Swapping side chains in a minibinder against an SRPBCC protein

The target is an SRPBCC domain-containing protein from Desulfosudis oleivorans, possibly a single domain of it.

Target sequence: MTLKSFLDTRRHSMFKKEIHTEIDIDAKPDVVWNVLVDLAAYPEWNPMVKEAGGAVQAGQRLCLRYHPEGQKSRIFKPLLLVVLPGRELRWQGQPGIRFLLESEHIYLLKETTGGKTHLDHDMVFWGLLIPPVKNLIDKTIRGPFNDLNRALKLRAEGMGTN

Starting binder, 73 residues: GFTEKDKKGILEARYDPKFVKGLRKVMDILKKGNFDAKNVDWDAIEKILSKMSPEFAHLIRKIVKYVLDLFSQ

The target's site includes a loop from Pro95 to Leu101, a largely hydrophobic stretch from Leu128 to Thr140 that is mostly helical, and the basic residues Lys72 and Arg74. All structures and outcomes here are computed, and none has been tested experimentally. Each variant is made from, and compared with, the baseline: the best design so far.

Variant 1. Binder Val67 grazes target Leu129, while binder Phe71 packs against target Val133, Leu136 and Ile137. What happens with tryptophan in place of Val67 and valine in place of Phe71? Prediction: The variant binds more weakly. The pose changes, with Trp67 on target Leu100 and Leu128, and Val71 on target Leu3. Added bulk or the lost ring could be responsible.

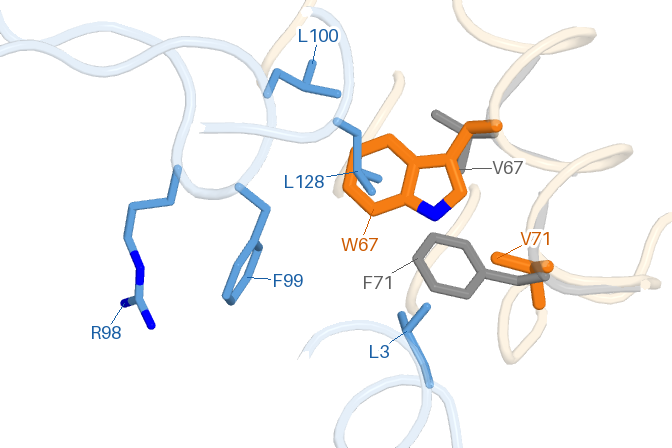
Trp67 and Val71 with target Leu3, Leu100 and Leu128, the old binder laid onto the new pose (old side chains gray, new orange, target blue). These views use one predicted model apiece and draw its polar contacts as dashes; the text goes by what most predictions agree on, which may be fewer bonds.

Variant 2. Binder Leu23 rests on target Leu129, which Val67 only brushes. What follows from valine in place of Leu23 and tyrosine in place of Val67? Prediction: Binding is greatly impaired. No reliable pose emerges, so neither new contacts nor the share of each swap can be read.

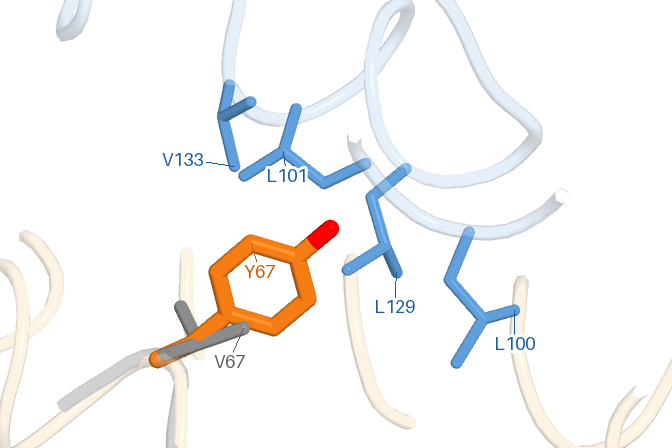
Tyrosine in place of Val67, laid onto the earlier pose, with target Leu100, Leu129 and Val133.

Variant 3. Binder Leu70 touches target Pro95, and its backbone hydrogen-bonds to target Arg74. How does valine in place of Leu70 fare? Prediction: It destabilizes the complex. Both contacts survive, and binder Phe71 gains target Leu101, so the contacts leave the loss unexplained. Valine's lower helix propensity may matter in this helical position.

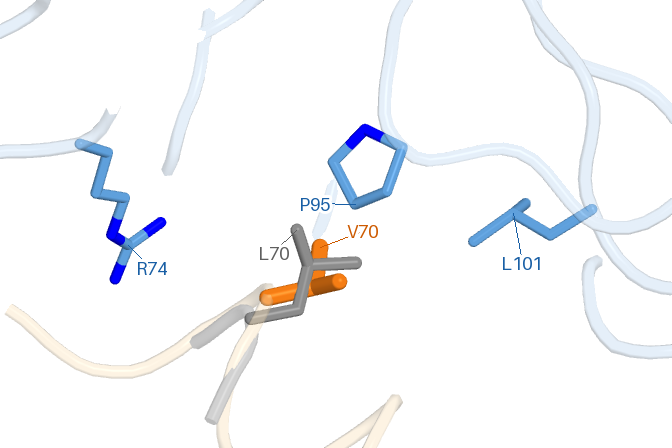
Valine in place of Leu70, with target Arg74, Pro95 and Leu101.

Variant 4. Binder Tyr15 lightly touches target Arg11. Binder Tyr66 packs against target Pro95, Ile97 and Leu101 and hydrogen-bonds to the Pro95 backbone. What do lysine in place of Tyr15 and phenylalanine in place of Tyr66 do? Prediction: The variant binds more tightly, and both swaps enter the baseline. Lys15 makes no lasting contact, while Phe66 loses the hydrogen bond, keeps the packing and adds target Gly96. A nonpolar ring may sit better on this loop, though neither swap is isolated.

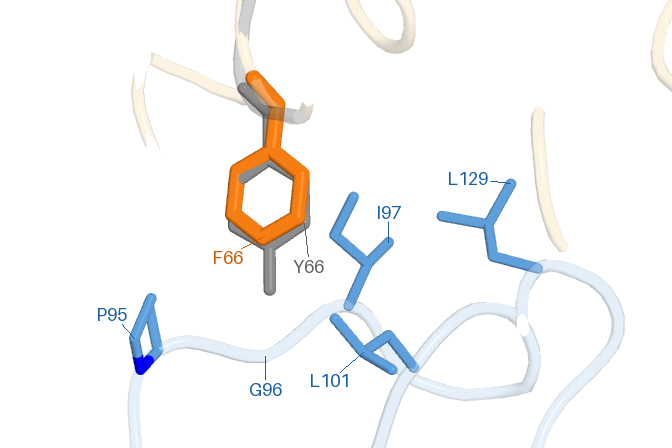
Phenylalanine in place of Tyr66, with target Pro95, Gly96, Ile97 and Leu101.

Variant 5. Binder Leu11 lies against target Phe99. What is the effect of glutamate in place of Leu11? Prediction: The effect is positive, and Glu11 joins the baseline. It still touches Phe99, so packing offers no clear explanation. Its negative charge may suit nearby target Arg98, although no salt bridge appears in this model.

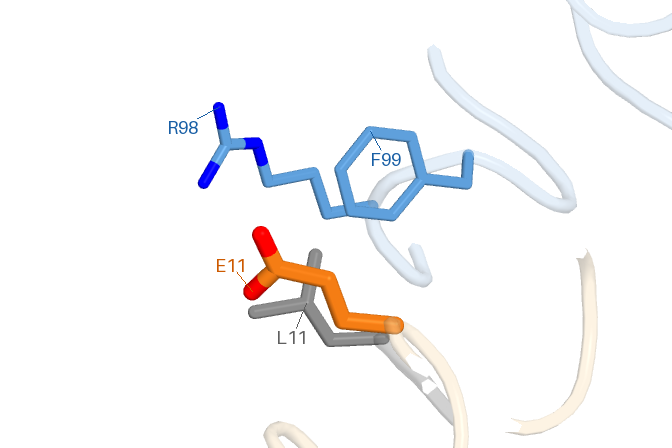
Glutamate in place of Leu11, with target Arg98 and Phe99.

Variant 6. In the current baseline, binder Lys15 just reaches target Leu7. What comes of glutamate in place of Lys15? Prediction: Binding is about the same, and Lys15 stays. Glu15 has no persistent target contact, which probably explains why reversing the charge matters so little.

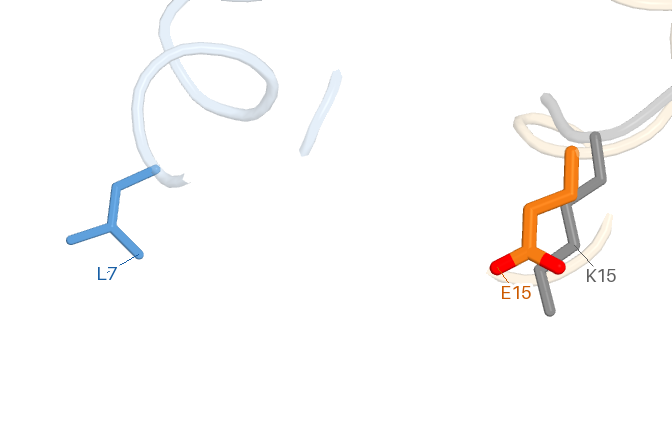
Glutamate in place of Lys15, with target Leu7.

Variant 7. Binder Phe66 covers target Pro95, Gly96, Ile97 and Leu101. How does the complex respond to threonine in place of Phe66? Prediction: It is strongly destabilized. Thr66 retains only Ile97, and its short, polar side chain seems unable to span the loop as the ring does.

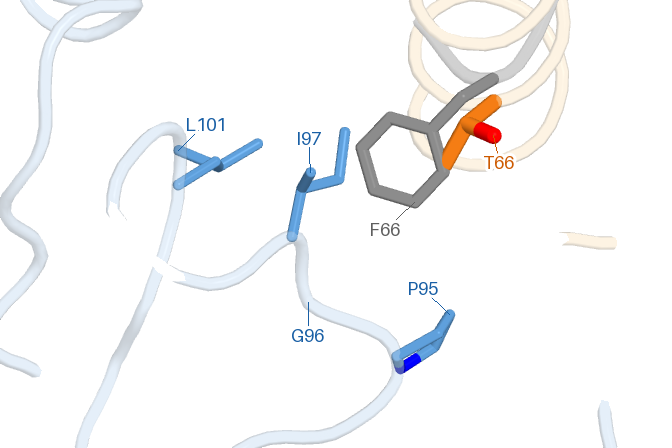
Threonine in place of Phe66, with target Pro95, Gly96, Ile97 and Leu101.

Variant 8. Binder Arg24 skims target Pro131 and Pro132. What does lysine in place of Arg24 do? Prediction: Binding is essentially unchanged, and the baseline stands. Lys24 keeps the charge but has no regular target contact, suggesting that touching these prolines from here adds little.

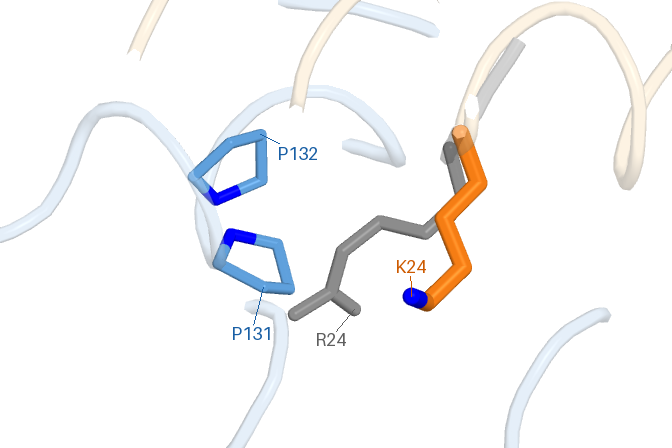
Lysine in place of Arg24, with target Pro131 and Pro132.

Variant 9. Binder Phe71 sits on target Val133, Leu136 and Ile137. What happens with glutamine in place of Phe71? Prediction: The variant binds far more weakly. Gln71 keeps only Leu136. Binder Asp69 and Ser72 lose their bonds to target Lys72, and binder Leu70 leaves Pro95. New contacts, from binder Glu11 to target Arg98 and binder Phe66 to target Leu129, do not compensate. An amide probably suits this hydrophobic patch poorly, loosening the neighboring residues too.

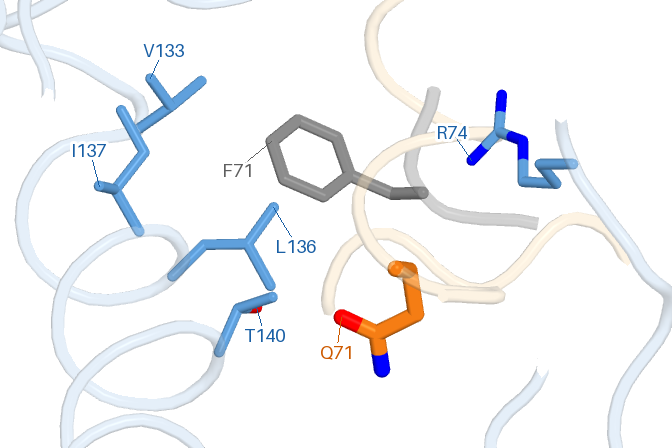
Glutamine in place of Phe71, with target Val133, Leu136 and Ile137.

Variant 10. Binder Arg24 has only glancing contact with target Pro131 and Pro132. How does leucine in place of Arg24 fare? Prediction: The effect is neutral, and Arg24 is retained. Leu24 brushes target Leu128, while binder Ile63 loses target Leu129. The position seems too peripheral for a hydrophobic side chain to gain much.

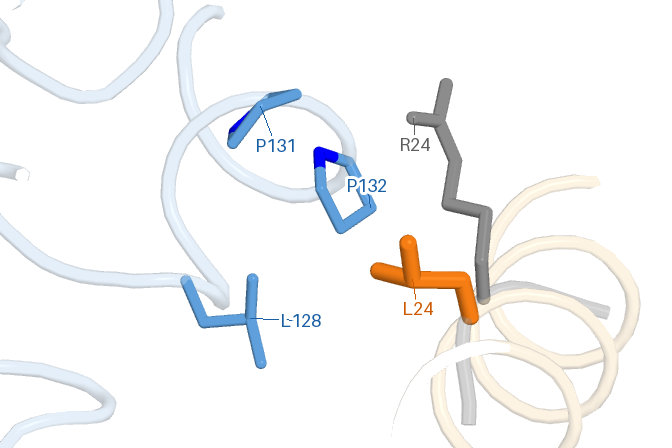
Leucine in place of Arg24, with target Leu128, Pro131 and Pro132.

Variant 11. Binder Phe2, in a loop, leans on target Ile97. What follows from leucine in place of Phe2? Prediction: Binding holds about level, so the baseline keeps Phe2. Leu2 also touches Ile97, and binder Glu11 forms a salt bridge with target Arg98. An aliphatic side chain apparently serves as well as a ring here.

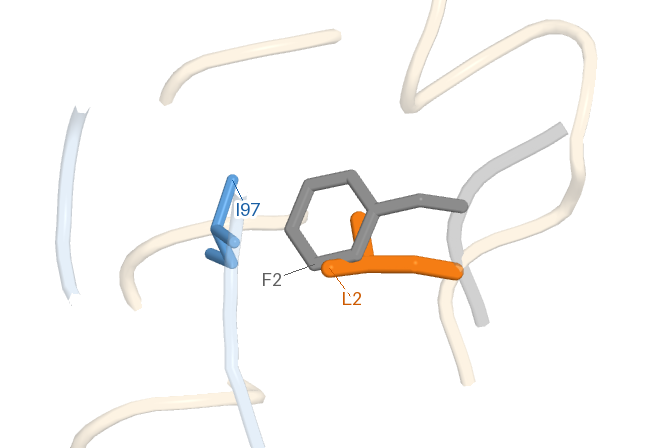
Leucine in place of Phe2, with target Ile97.

Variant 12. Binder Lys7 has no consistent target contact, and Arg24 grazes target Pro131 and Pro132. What do glutamate in place of Lys7 and asparagine in place of Arg24 do? Prediction: They impair binding. Glu7 packs against target Arg98 without a salt bridge, and Asn24 makes no stable contact. Binder Ile10 gains target Phe99, and binder Ile63 gains target Ile97. These contacts do not explain the decline, and either swap could cause it.

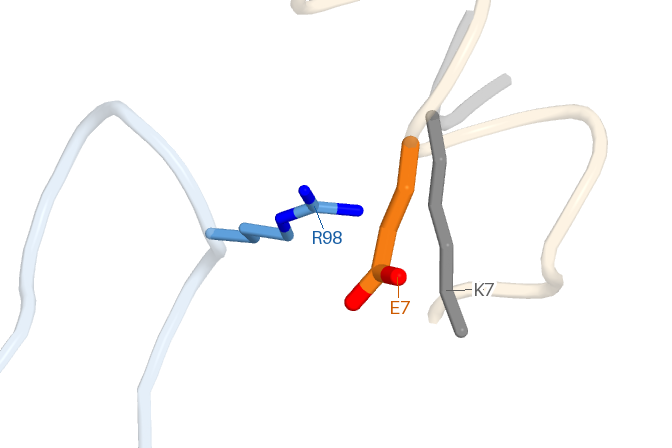
Glutamate in place of Lys7, with target Arg98.

Variant 13. Binder Arg14 packs against target Phe99. What is the effect of methionine in place of Arg14? Prediction: The effect is strongly negative. Met14 touches Phe99, Leu100 and Leu128, and binder Phe2 and Lys7 gain contacts with the target loop. However, binder Glu11, Leu23 and Phe66 lose target Phe99, Leu129 and Ile97, respectively. Arginine may hold the binder in a better register, perhaps through a cation–π interaction with Phe99.

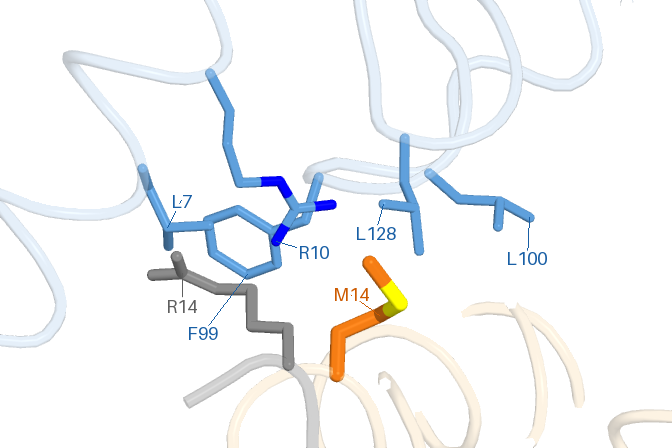
Methionine in place of Arg14, with target Phe99, Leu100 and Leu128.

Variant 14. Binder Phe2 contacts target Ile97, and binder Met27 lies on target Leu129 and Pro132. What comes of tryptophan in place of Phe2 and histidine in place of Met27? Prediction: The complex is severely destabilized. The binder's placement is too uncertain to assign contacts. Extra bulk at position 2 and polarity at position 27 are both plausible causes.

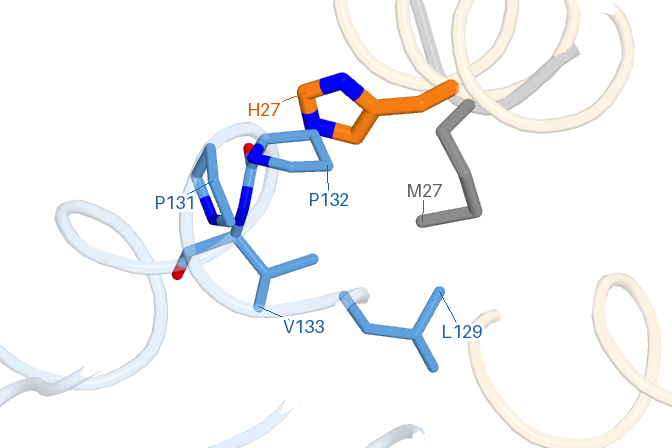
Histidine in place of Met27, laid onto the earlier pose, with target Leu129 and Pro132.

Variant 15. Binder Glu11 touches target Phe99, and binder Phe35 packs against target Val133 and Leu136. What happens with leucine in place of Glu11 and tyrosine in place of Phe35? Prediction: The variant binds much more weakly. Both positions keep their packing, and Tyr35 adds a hydrogen bond to the target's Pro132 backbone. Undoing the swap from variant 5 probably contributes, so the tyrosine's own effect is unclear.

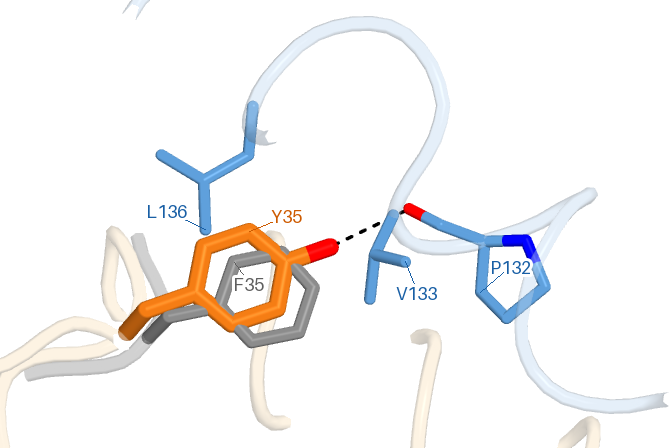
Tyrosine in place of Phe35, with target Pro132, Val133 and Leu136.

Variant 16. From its loop, binder Phe35 reaches target Val133 and Leu136. How does leucine in place of Phe35 fare? Prediction: It sharply impairs binding. Leu35 holds Leu136 but loses Val133, probably because it is too small to cover both. Binder Glu11 gains a salt bridge to target Arg98 and binder Phe66 gains target Leu129, without making up the loss.

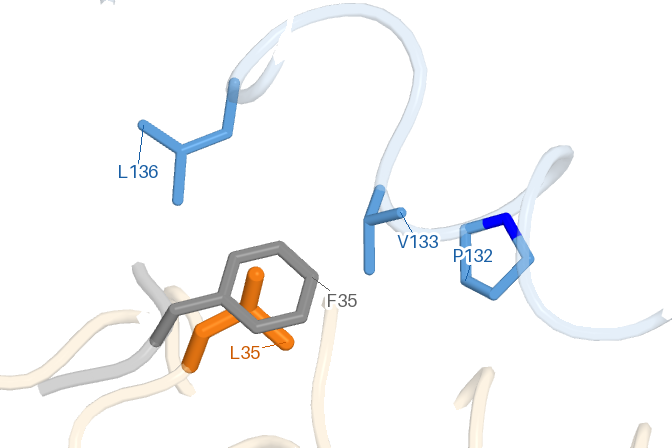
Leucine in place of Phe35, with target Val133 and Leu136.

Variant 17. Binder Phe71 spans target Val133, Leu136 and Ile137. What does methionine in place of Phe71 do? Prediction: The effect is large and negative. Met71 touches only Leu136. Binder Asp69 loses its bonds to target Lys72 and Arg74, and binder Ser72 loses Lys72, though binder Phe2 and Phe66 gain target Leu100 and Leu129, respectively. Methionine is nonpolar yet fares like glutamine, suggesting that shape matters as well.

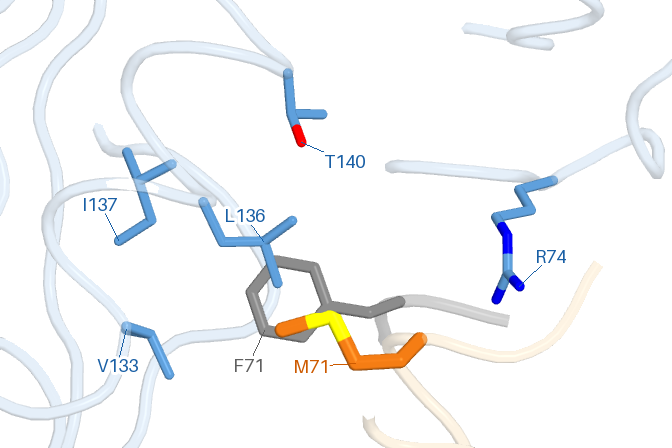
Methionine in place of Phe71, with target Arg74, Val133, Leu136 and Ile137.

Variant 18. With binder Phe71 again on target Val133, Leu136 and Ile137, what follows from leucine in place of Phe71? Prediction: The variant binds more weakly, though the loss is smaller than with methionine or glutamine. Leu71 keeps Val133 and Leu136 but misses Ile137, and binder Asp69 loses its salt bridge to target Lys72. The branched side chain seems to replace part of the ring's surface.

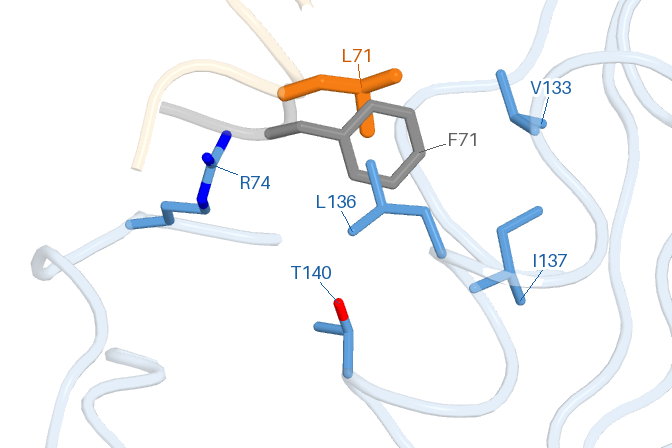
Leucine in place of Phe71, with target Val133, Leu136 and Ile137.

Variant 19. Binder Phe66 lies across target Pro95, Gly96, Ile97 and Leu101. What is the effect of histidine in place of Phe66? Prediction: It destabilizes the complex, less severely than threonine. His66 keeps only Pro95 and Ile97, and binder Phe71 loses target Val133, while binder Glu11 gains a salt bridge to target Arg98. A smaller, more polar ring probably covers the loop less well.

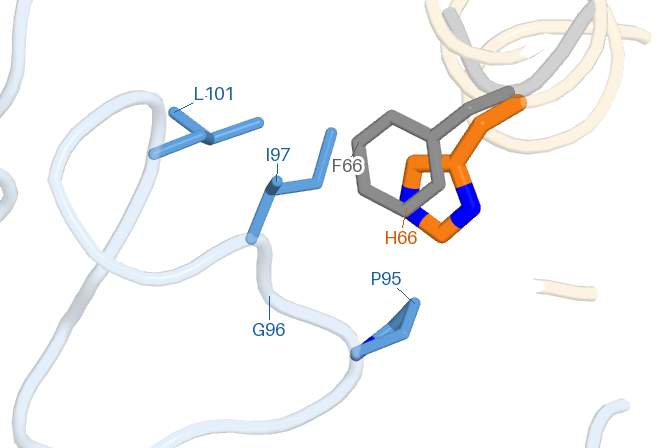
Histidine in place of Phe66, with target Pro95, Gly96, Ile97 and Leu101.

The best design is variant 5, which carries glutamate in place of Leu11, lysine in place of Tyr15 and phenylalanine in place of Tyr66. It is predicted to bind far more tightly than the starting binder, and its interface is modelled with confidence.

Final binder: GFTEKDKKGIEEARKDPKFVKGLRKVMDILKKGNFDAKNVDWDAIEKILSKMSPEFAHLIRKIVKFVLDLFSQ

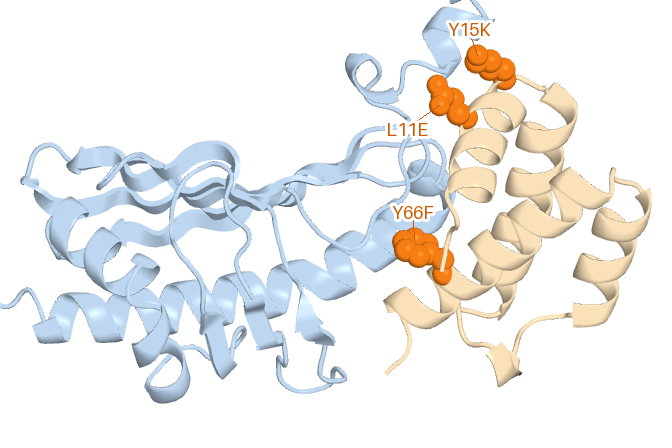
The final complex, with the target pale blue, the binder pale orange and the side chains that differ from the start as orange spheres.

The predictions favor large, nonpolar rings at binder positions 35, 66 and 71. Phe66 covers the target loop around Pro95, while Phe35 and Phe71 share the helical patch at Val133 and Leu136. Every smaller or more polar replacement tried alone at these positions is predicted to impair binding. Phe71 also appears to support binder Asp69 and Ser72 in their polar bonds to target Lys72 and Arg74.

Beside target Phe99, the predictions favor glutamate over leucine at binder position 11 and arginine over methionine at position 14. At position 70 they prefer leucine to valine. Binder Ile10, Leu23, Met27 and Ile63 complete the hydrophobic surface against target Leu100, Leu129 and Pro132, but none is tested alone. Binder position 2 accepts phenylalanine or leucine, and positions 15 and 24 tolerate the single swaps tried.

The predictions argue against shrinking the key rings and suggest caution with bulky aromatics at binder position 67, although those appear only in paired swaps. They also warn against judging a swap by the contacts it adds, since a new salt bridge or hydrogen bond often accompanies weaker predicted binding.